User: An exposed loop leucine sits amid the site where this nanobody meets its target, an ABM domain-containing protein from Cytophagales.

Target: MYARIVQVPLQPGAAEKATTYFRDTVGPALKQQTGFLNSRFLVNTDTNRCLMVTLWESAETRTAAETSGFLQNVLQHMKPFFAGLPTVDYYDVAVQVA

Starting nanobody: EVQLVESGGGLVQPGGSLRLSCAASGFTFSEYNMSWVRQAPGKGLEWVATIDSLVIMTDYVDSVKGRFTISRDNAKKSLYLQMNSLRAEDTAVYYCAKVSGKTNRIDSRGQGTLVTVSS

Computed backbone of the complex, before any changes:
């Protein structure tokens, strides 16, 4: 299981709109991506930052979602909510506790 | 091994232009935010500009906004800095820098290329 995490600061007052957009538009589109498992959209209200967490079956499917331009397009449409540059980081899921 | 090789520096008159290039190897270039930083003679390191790995946003130190443009070509593993309307205070060694996604700090830089702005 392979994770991709995007961290980005949000414009003042944008958290609710960004949450709605992720739920209503990004979520359904993610479900159609090959190898997609699940996602979390996290908001820290103290720092006004969000994390977009996506989990993938393989490193190859995670990479394919980037090289196809799908994940870039998601962030392009969310850019109006951003107050600064997104940072992307990549992890292997070493332990899952359910 | 991470390698970053800057080029395009030189001597230029005030108001002139230069384009810096950086060739990257030894890491997956398209996964990292990249920065230009500079060091003027006798000064500390100053951040100049950053571009994200997906080419969505750029950011600049205020003193270069409107004059400098950061860009990248992920297919060519290259980072660029177009510098227009150069001023004497832009004189520095310019470094291409790889930004850590975990710490959002510079974790690697090249040897630099010297830009001298003088009459």
């Amino acid at each position: 299981m392979y994770a991709r995490i995007v961290q980005v600061p949000l414009q003042p007052g944008a958290a609710e709109k960004a949450t709605t957009y992720f739920r209503d538009t990004v979520g359904p589109a993610l479900k159609q991506q090959t190898g997609f498992l699940n996602s979390r959209f996290l908001v820290n209200t103290d720092t006004n930052r969000c994390l977009m967490v996506t989990l993938w079956e393989s490193a190859e499917t995670r990479t394919a979602a980037e090289t196809s331009g799908f994940l870039q397009n998601v962030l392009q449409h969310m850019k109006p909510f951003f107050a600064g540059l997104p940072t992307v980081d990549y992890y292997d899921v070493a332990v899952q506790v359910a | 091994e991470v390698q970053l090789v800057e080029s395009g520096g030189g001597l230029v008159q005030p108001g002139g232009s230069l384009r810096l290039s950086c060739a990257a190897s030894g890491f997956t270039f398209s996964e990292y935010n990249m920065s230009w930083v500079r060091q003027a003679p006798g000064k500390g390191l100053e951040w100049v500009a950053t571009i994200d790995s997906l080419v969505i946003m750029t950011d600049y130190v205020d003193s270069v906004k409107g004059r400098f443009t950061i860009s990248r070509d992920n297919a060519k593993k290259s980072l660029y800095l177009q510098m227009n309307s150069l001023r004497a205070e832009d004189t520095a060694v310019y470094y291409c820098a790889k930004v850590s996604g975990k710490t959002n700090r510079i974790d690697s830089r090249g040897q630099g290329t010297l830009v001298t702005v003088s009459s």

With M57Q, in CDR2, would the binder hold the target more firmly?

Reply: All structures and outcomes here are computed, not measured. Numbering runs sequentially along each chain, without an antibody scheme.

M57Q is predicted to hold less firmly. The binder's Met57 rests against the target's Lys79 and loop residues Phe82, Gly84 and Leu85. Glutamine cannot be placed reliably, but may be too polar for this greasy patch.

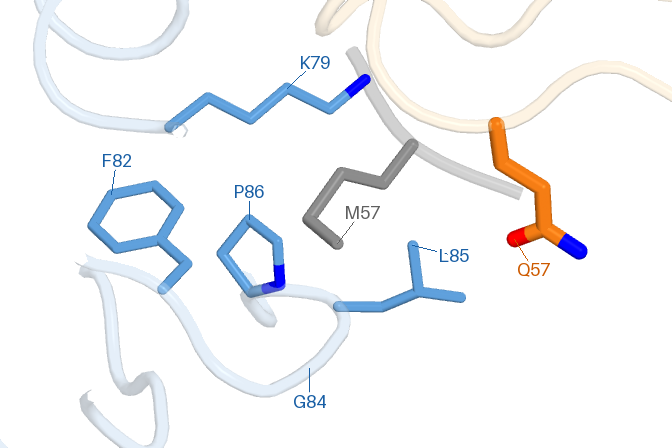
M57Q near target Lys79, Phe82 and Leu85, with the old side chain gray, the new orange and target residues blue. In every panel, a dashed line is a polar contact in that particular model; the discussion ignores those that don't recur across predictions.

User: Would N33Y, in CDR1, make a stronger or weaker candidate?

Reply: Weaker, the prediction suggests. The binder's Asn33 hydrogen-bonds to the backbone of target Pro86. A bulky ring probably cannot reproduce that bond, though the variant's pose is uncertain.

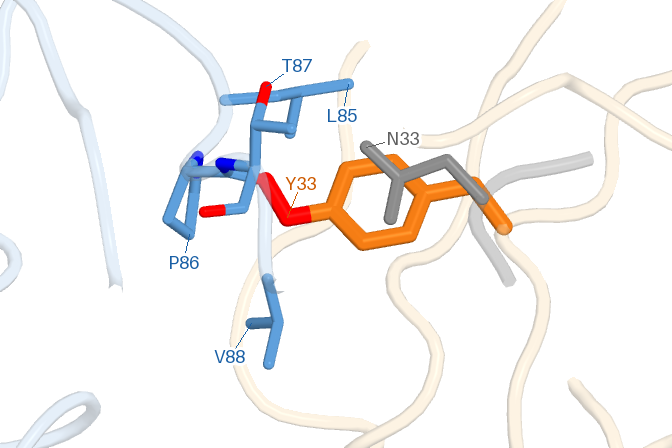
N33Y beside target Leu85, Pro86 and Thr87.

User: Is binding diminished by N104T, in CDR3?

Reply: No, it is predicted to be undiminished, and the start remains the incumbent. The binder's Asn104 hydrogen-bonds to Thr87 on a target strand. Threonine is also small and polar, so it may substitute, but its contacts are unresolved.

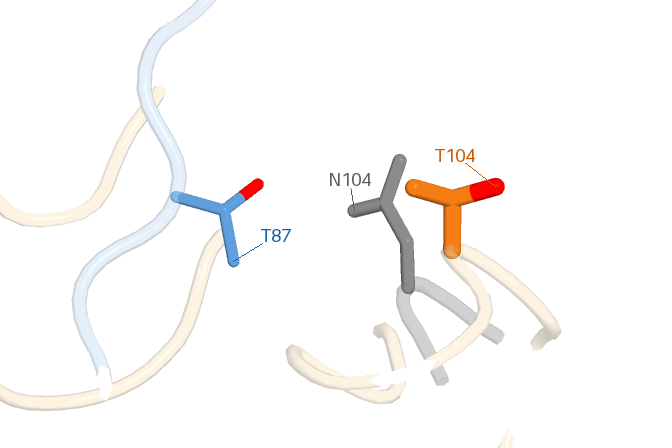
N104T beside target Thr87.

User: Is N104Y affinity-enhancing, affinity-reducing or neutral?

Reply: Affinity-reducing, as modelled. No dependable pose emerges, but since threonine is tolerated, tyrosine may simply be too large beside target Thr87.

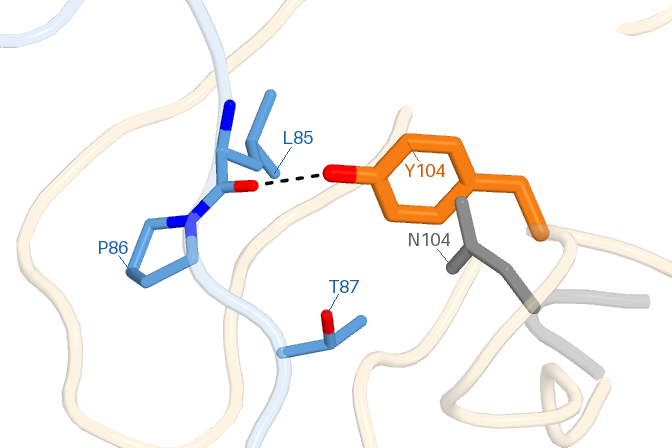
N104Y near target Leu85, Pro86 and Thr87.

User: Does I56L, in CDR2, make the binder stickier?

Reply: No, it is expected to be less sticky. The binder's Ile56 lies against the target's helical Gln72, Leu75, Gln76 and Lys79, and its backbone hydrogen-bonds to Lys79. Leucine's placement is unclear, but it is similarly hydrophobic, so branching probably matters.

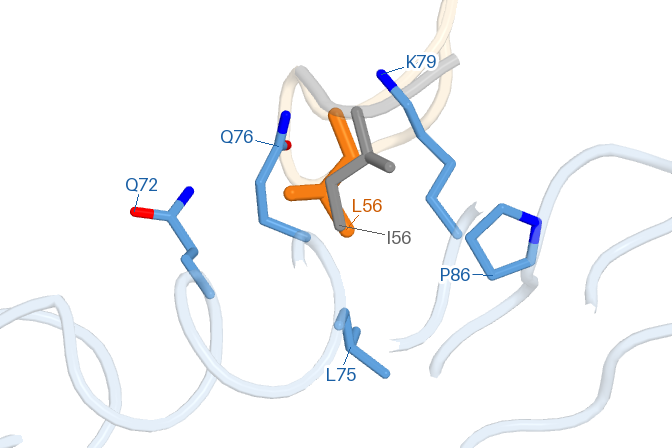
I56L against target Gln72, Leu75, Gln76 and Lys79.

User: Would N33Q give a firmer hold?

Reply: No, a looser one is predicted. Glutamine keeps the amide but adds a carbon, which could misalign the bond to the target's Pro86 backbone. The structure is too uncertain to confirm this.

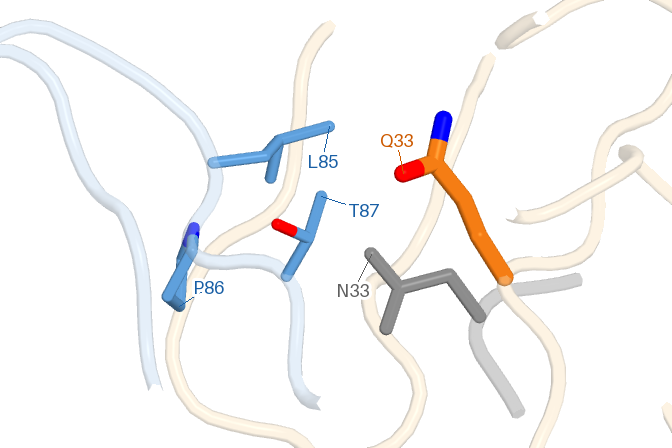
N33Q beside target Leu85, Pro86 and Thr87.

User: Is M57W a stronger or weaker candidate?

Reply: Weaker, it seems from the prediction. There is no trustworthy pose, but rigid tryptophan may fit poorly where flexible methionine settles between target Lys79 and Leu85.

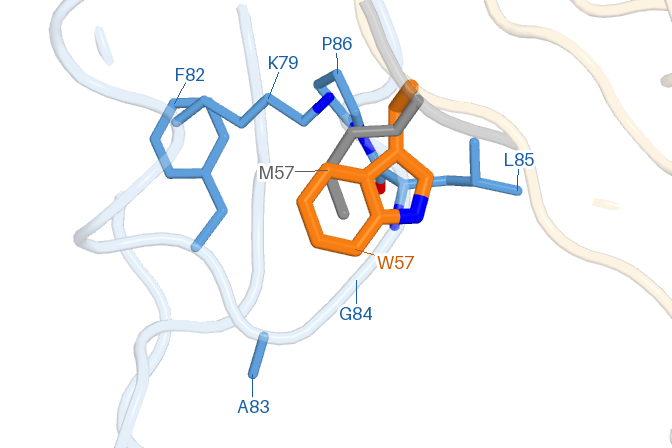
M57W near target Lys79, Phe82 and Leu85.

User: Does E31R, in CDR1, diminish binding?

Reply: No, predicted binding is enhanced, and this variant becomes the incumbent. Both glutamate and arginine lean on the target's strand residue Tyr90. Arginine can pair well with aromatic rings, yet it also brings a like charge near target Arg62, so the contacts do not clearly explain the gain.

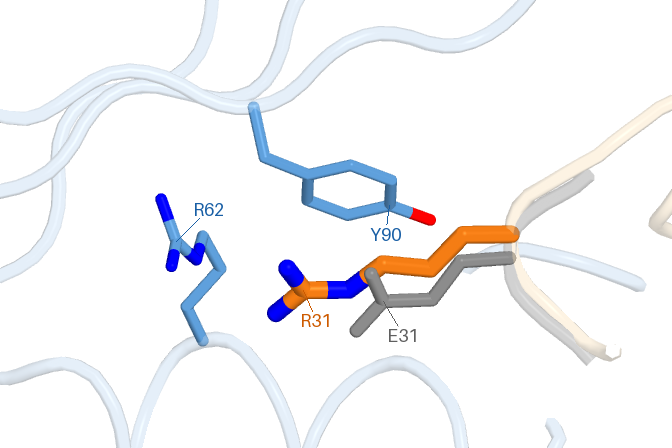
E31R beside target Arg62 and Tyr90.

User: How would you categorise M57T, added to E31R?

Reply: Strongly affinity-reducing, by prediction. Short, branched threonine probably cannot span methionine's patch from target Lys79 to Leu85, although its own position is uncertain.

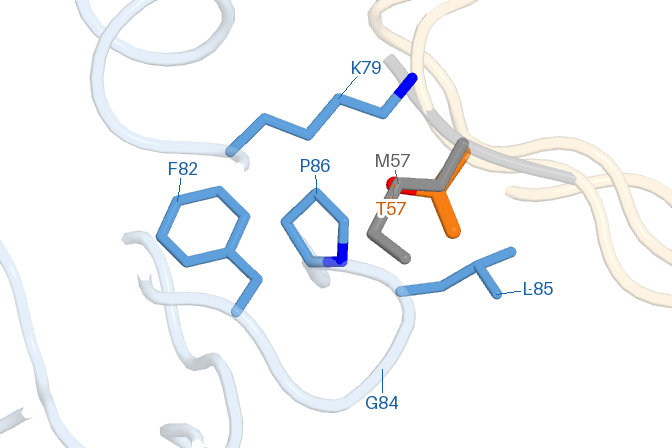
M57T laid onto the earlier design's pose, near target Lys79, Phe82 and Leu85.

User: Does L54Q, in CDR2, make the binder stickier?

Reply: Yes, stickier as modelled, making E31R+L54Q the incumbent. The binder's Leu54 touches target Gln72 and Leu75, with a backbone hydrogen bond to Gln72. Glutamine keeps that bond and the Leu75 contact, and reaches the target's strands, touching Val88 and hydrogen-bonding to Arg4. Its amide apparently satisfies a polar partner that leucine's side chain cannot.

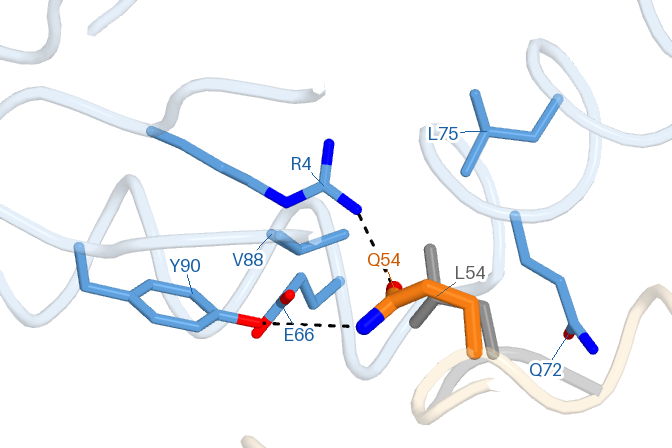
L54Q among target Arg4, Gln72, Leu75 and Val88.

User: With N33S, would the binder hold on more firmly?

Reply: No, far less firmly in the prediction. Serine only grazes target Pro86 and loses the hydrogen bond to its backbone, while the binder's Met57 gains contact with that proline. Alongside glutamine and tyrosine, this suggests that the bond needs asparagine's particular reach.

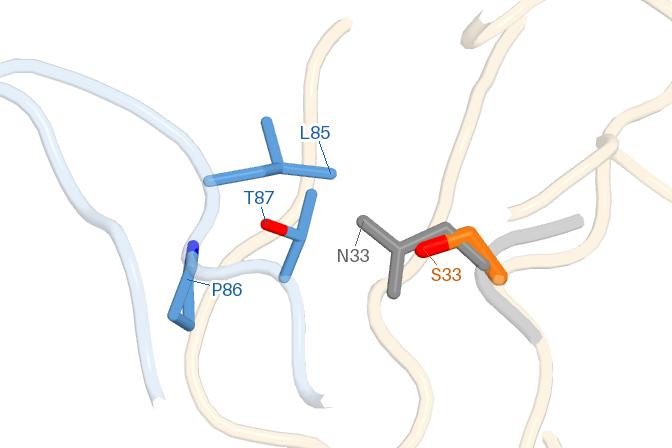
N33S beside target Leu85, Pro86 and Thr87.

User: Would V55G, in CDR2, be stronger or weaker?

Reply: Weaker, as computed. The binder's Val55 merely brushes target Gln72 and Gln76, and glycine makes no consistent contact. Elsewhere, binder Met57 gains contact with target Pro86, but binder Asn33 loses its bond there. Valine may help shape CDR2, which flexible glycine could loosen.

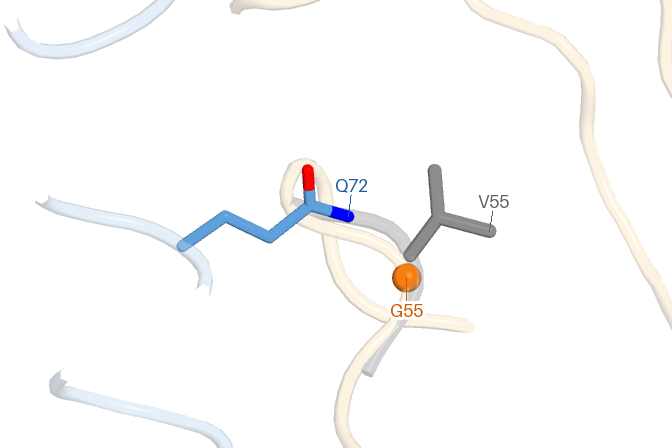
V55G near target Gln72.

User: Is binding diminished in the M57F variant?

Reply: Yes, predicted binding is greatly diminished. Phenylalanine retains methionine's contacts with target Lys79, Gly84 and Leu85 but loses Phe82. Hydrophobicity alone seems insufficient: the mutations here point to a need for a long, slender, nonpolar chain.

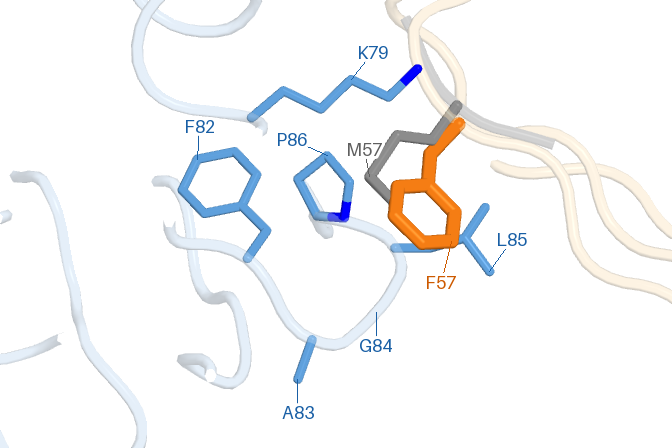
M57F near target Lys79, Phe82, Gly84 and Leu85.

User: Is D52E, in CDR2, enhancing, reducing or neutral?

Reply: Sharply affinity-reducing, as modelled. Glutamate touches target Leu85 and Pro86 just as aspartate does, but the binder's Gln54 loses its bond to target Arg4 and its contacts with Leu75 and Val88, leaning on Gln72 instead. New contacts from binder Gly101 and Asn104 to target Thr87 do not compensate. The extra carbon plausibly shifts how the binder sits.

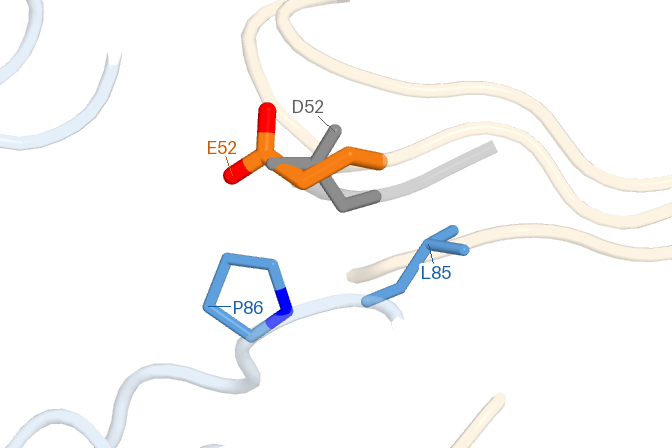
D52E against target Leu85 and Pro86.

User: Does Q54W make the incumbent stickier?

Reply: No, it is predicted to be much less sticky. Tryptophan keeps the backbone bond to target Gln72 and lies against Glu66, Gln72 and Leu75, but gives up the Arg4 bond and the Val88 contact. Bulk appears a poor replacement for those interactions.

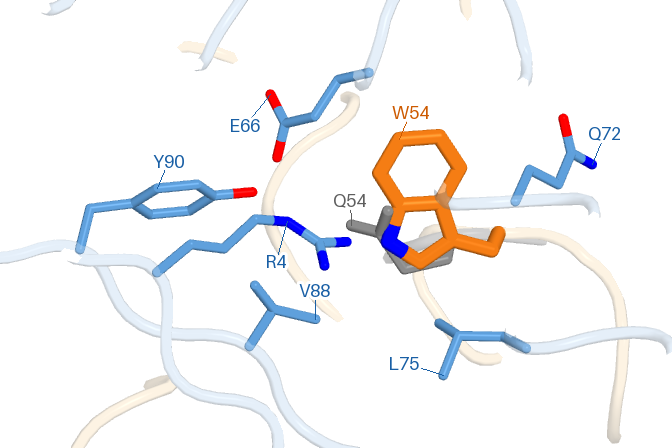
Q54W among target Arg4, Glu66, Gln72 and Leu75.

User: Would G101N, in CDR3, give a firmer hold?

Reply: Yes, a firmer one is predicted, and the mutation is kept. The binder's Gly101 scarcely reaches target Thr87 and Asp89. Asparagine rests against both and hydrogen-bonds to the backbone of Val88, probably anchoring CDR3 to that strand.

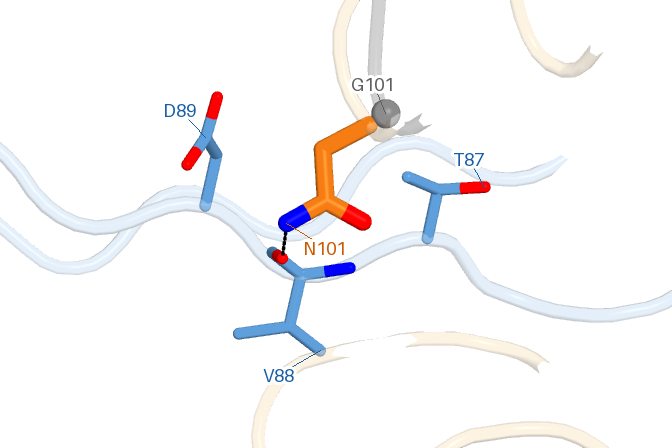
G101N along target Thr87, Val88 and Asp89.

User: Which variant ranks best overall?

Reply: E31R+L54Q+G101N, which has a confidently modelled interface and is predicted to bind far better than the start.

Its sequence: EVQLVESGGGLVQPGGSLRLSCAASGFTFSRYNMSWVRQAPGKGLEWVATIDSQVIMTDYVDSVKGRFTISRDNAKKSLYLQMNSLRAEDTAVYYCAKVSNKTNRIDSRGQGTLVTVSS

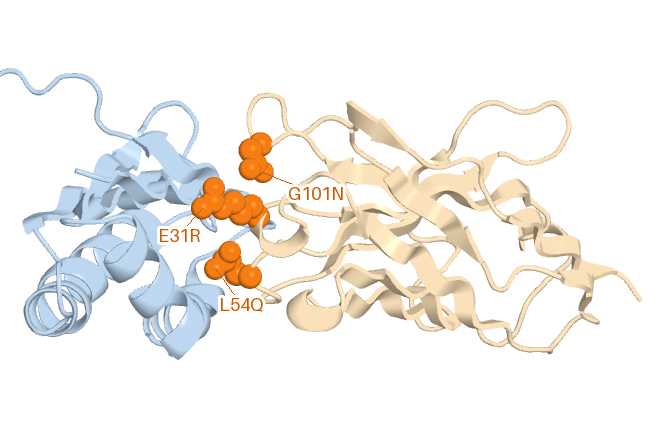
The final complex, with the target pale blue, the binder pale orange and the side chains of E31R+L54Q+G101N as orange spheres.

User: What does this target want from a binder?

Reply: The predictions favor well-placed amides beside closely fitted hydrophobic side chains. The binder's Asn33 and Asn101 bond to the target backbone at Pro86 and Val88, while its Gln54 reaches target Arg4. Branched Ile56 on the binder suits the target's helical surface, and slender Met57 suits the loop from Phe82 to Leu85.

Elsewhere on the binder, they favor short aspartate at 52, arginine over glutamate at 31, valine over glycine at 55, and a small polar residue at 104. They argue against aromatic rings at 33, 54, 57 and 104, polar replacements at 57, and even conservative changes of length or branching at 33, 52 and 56.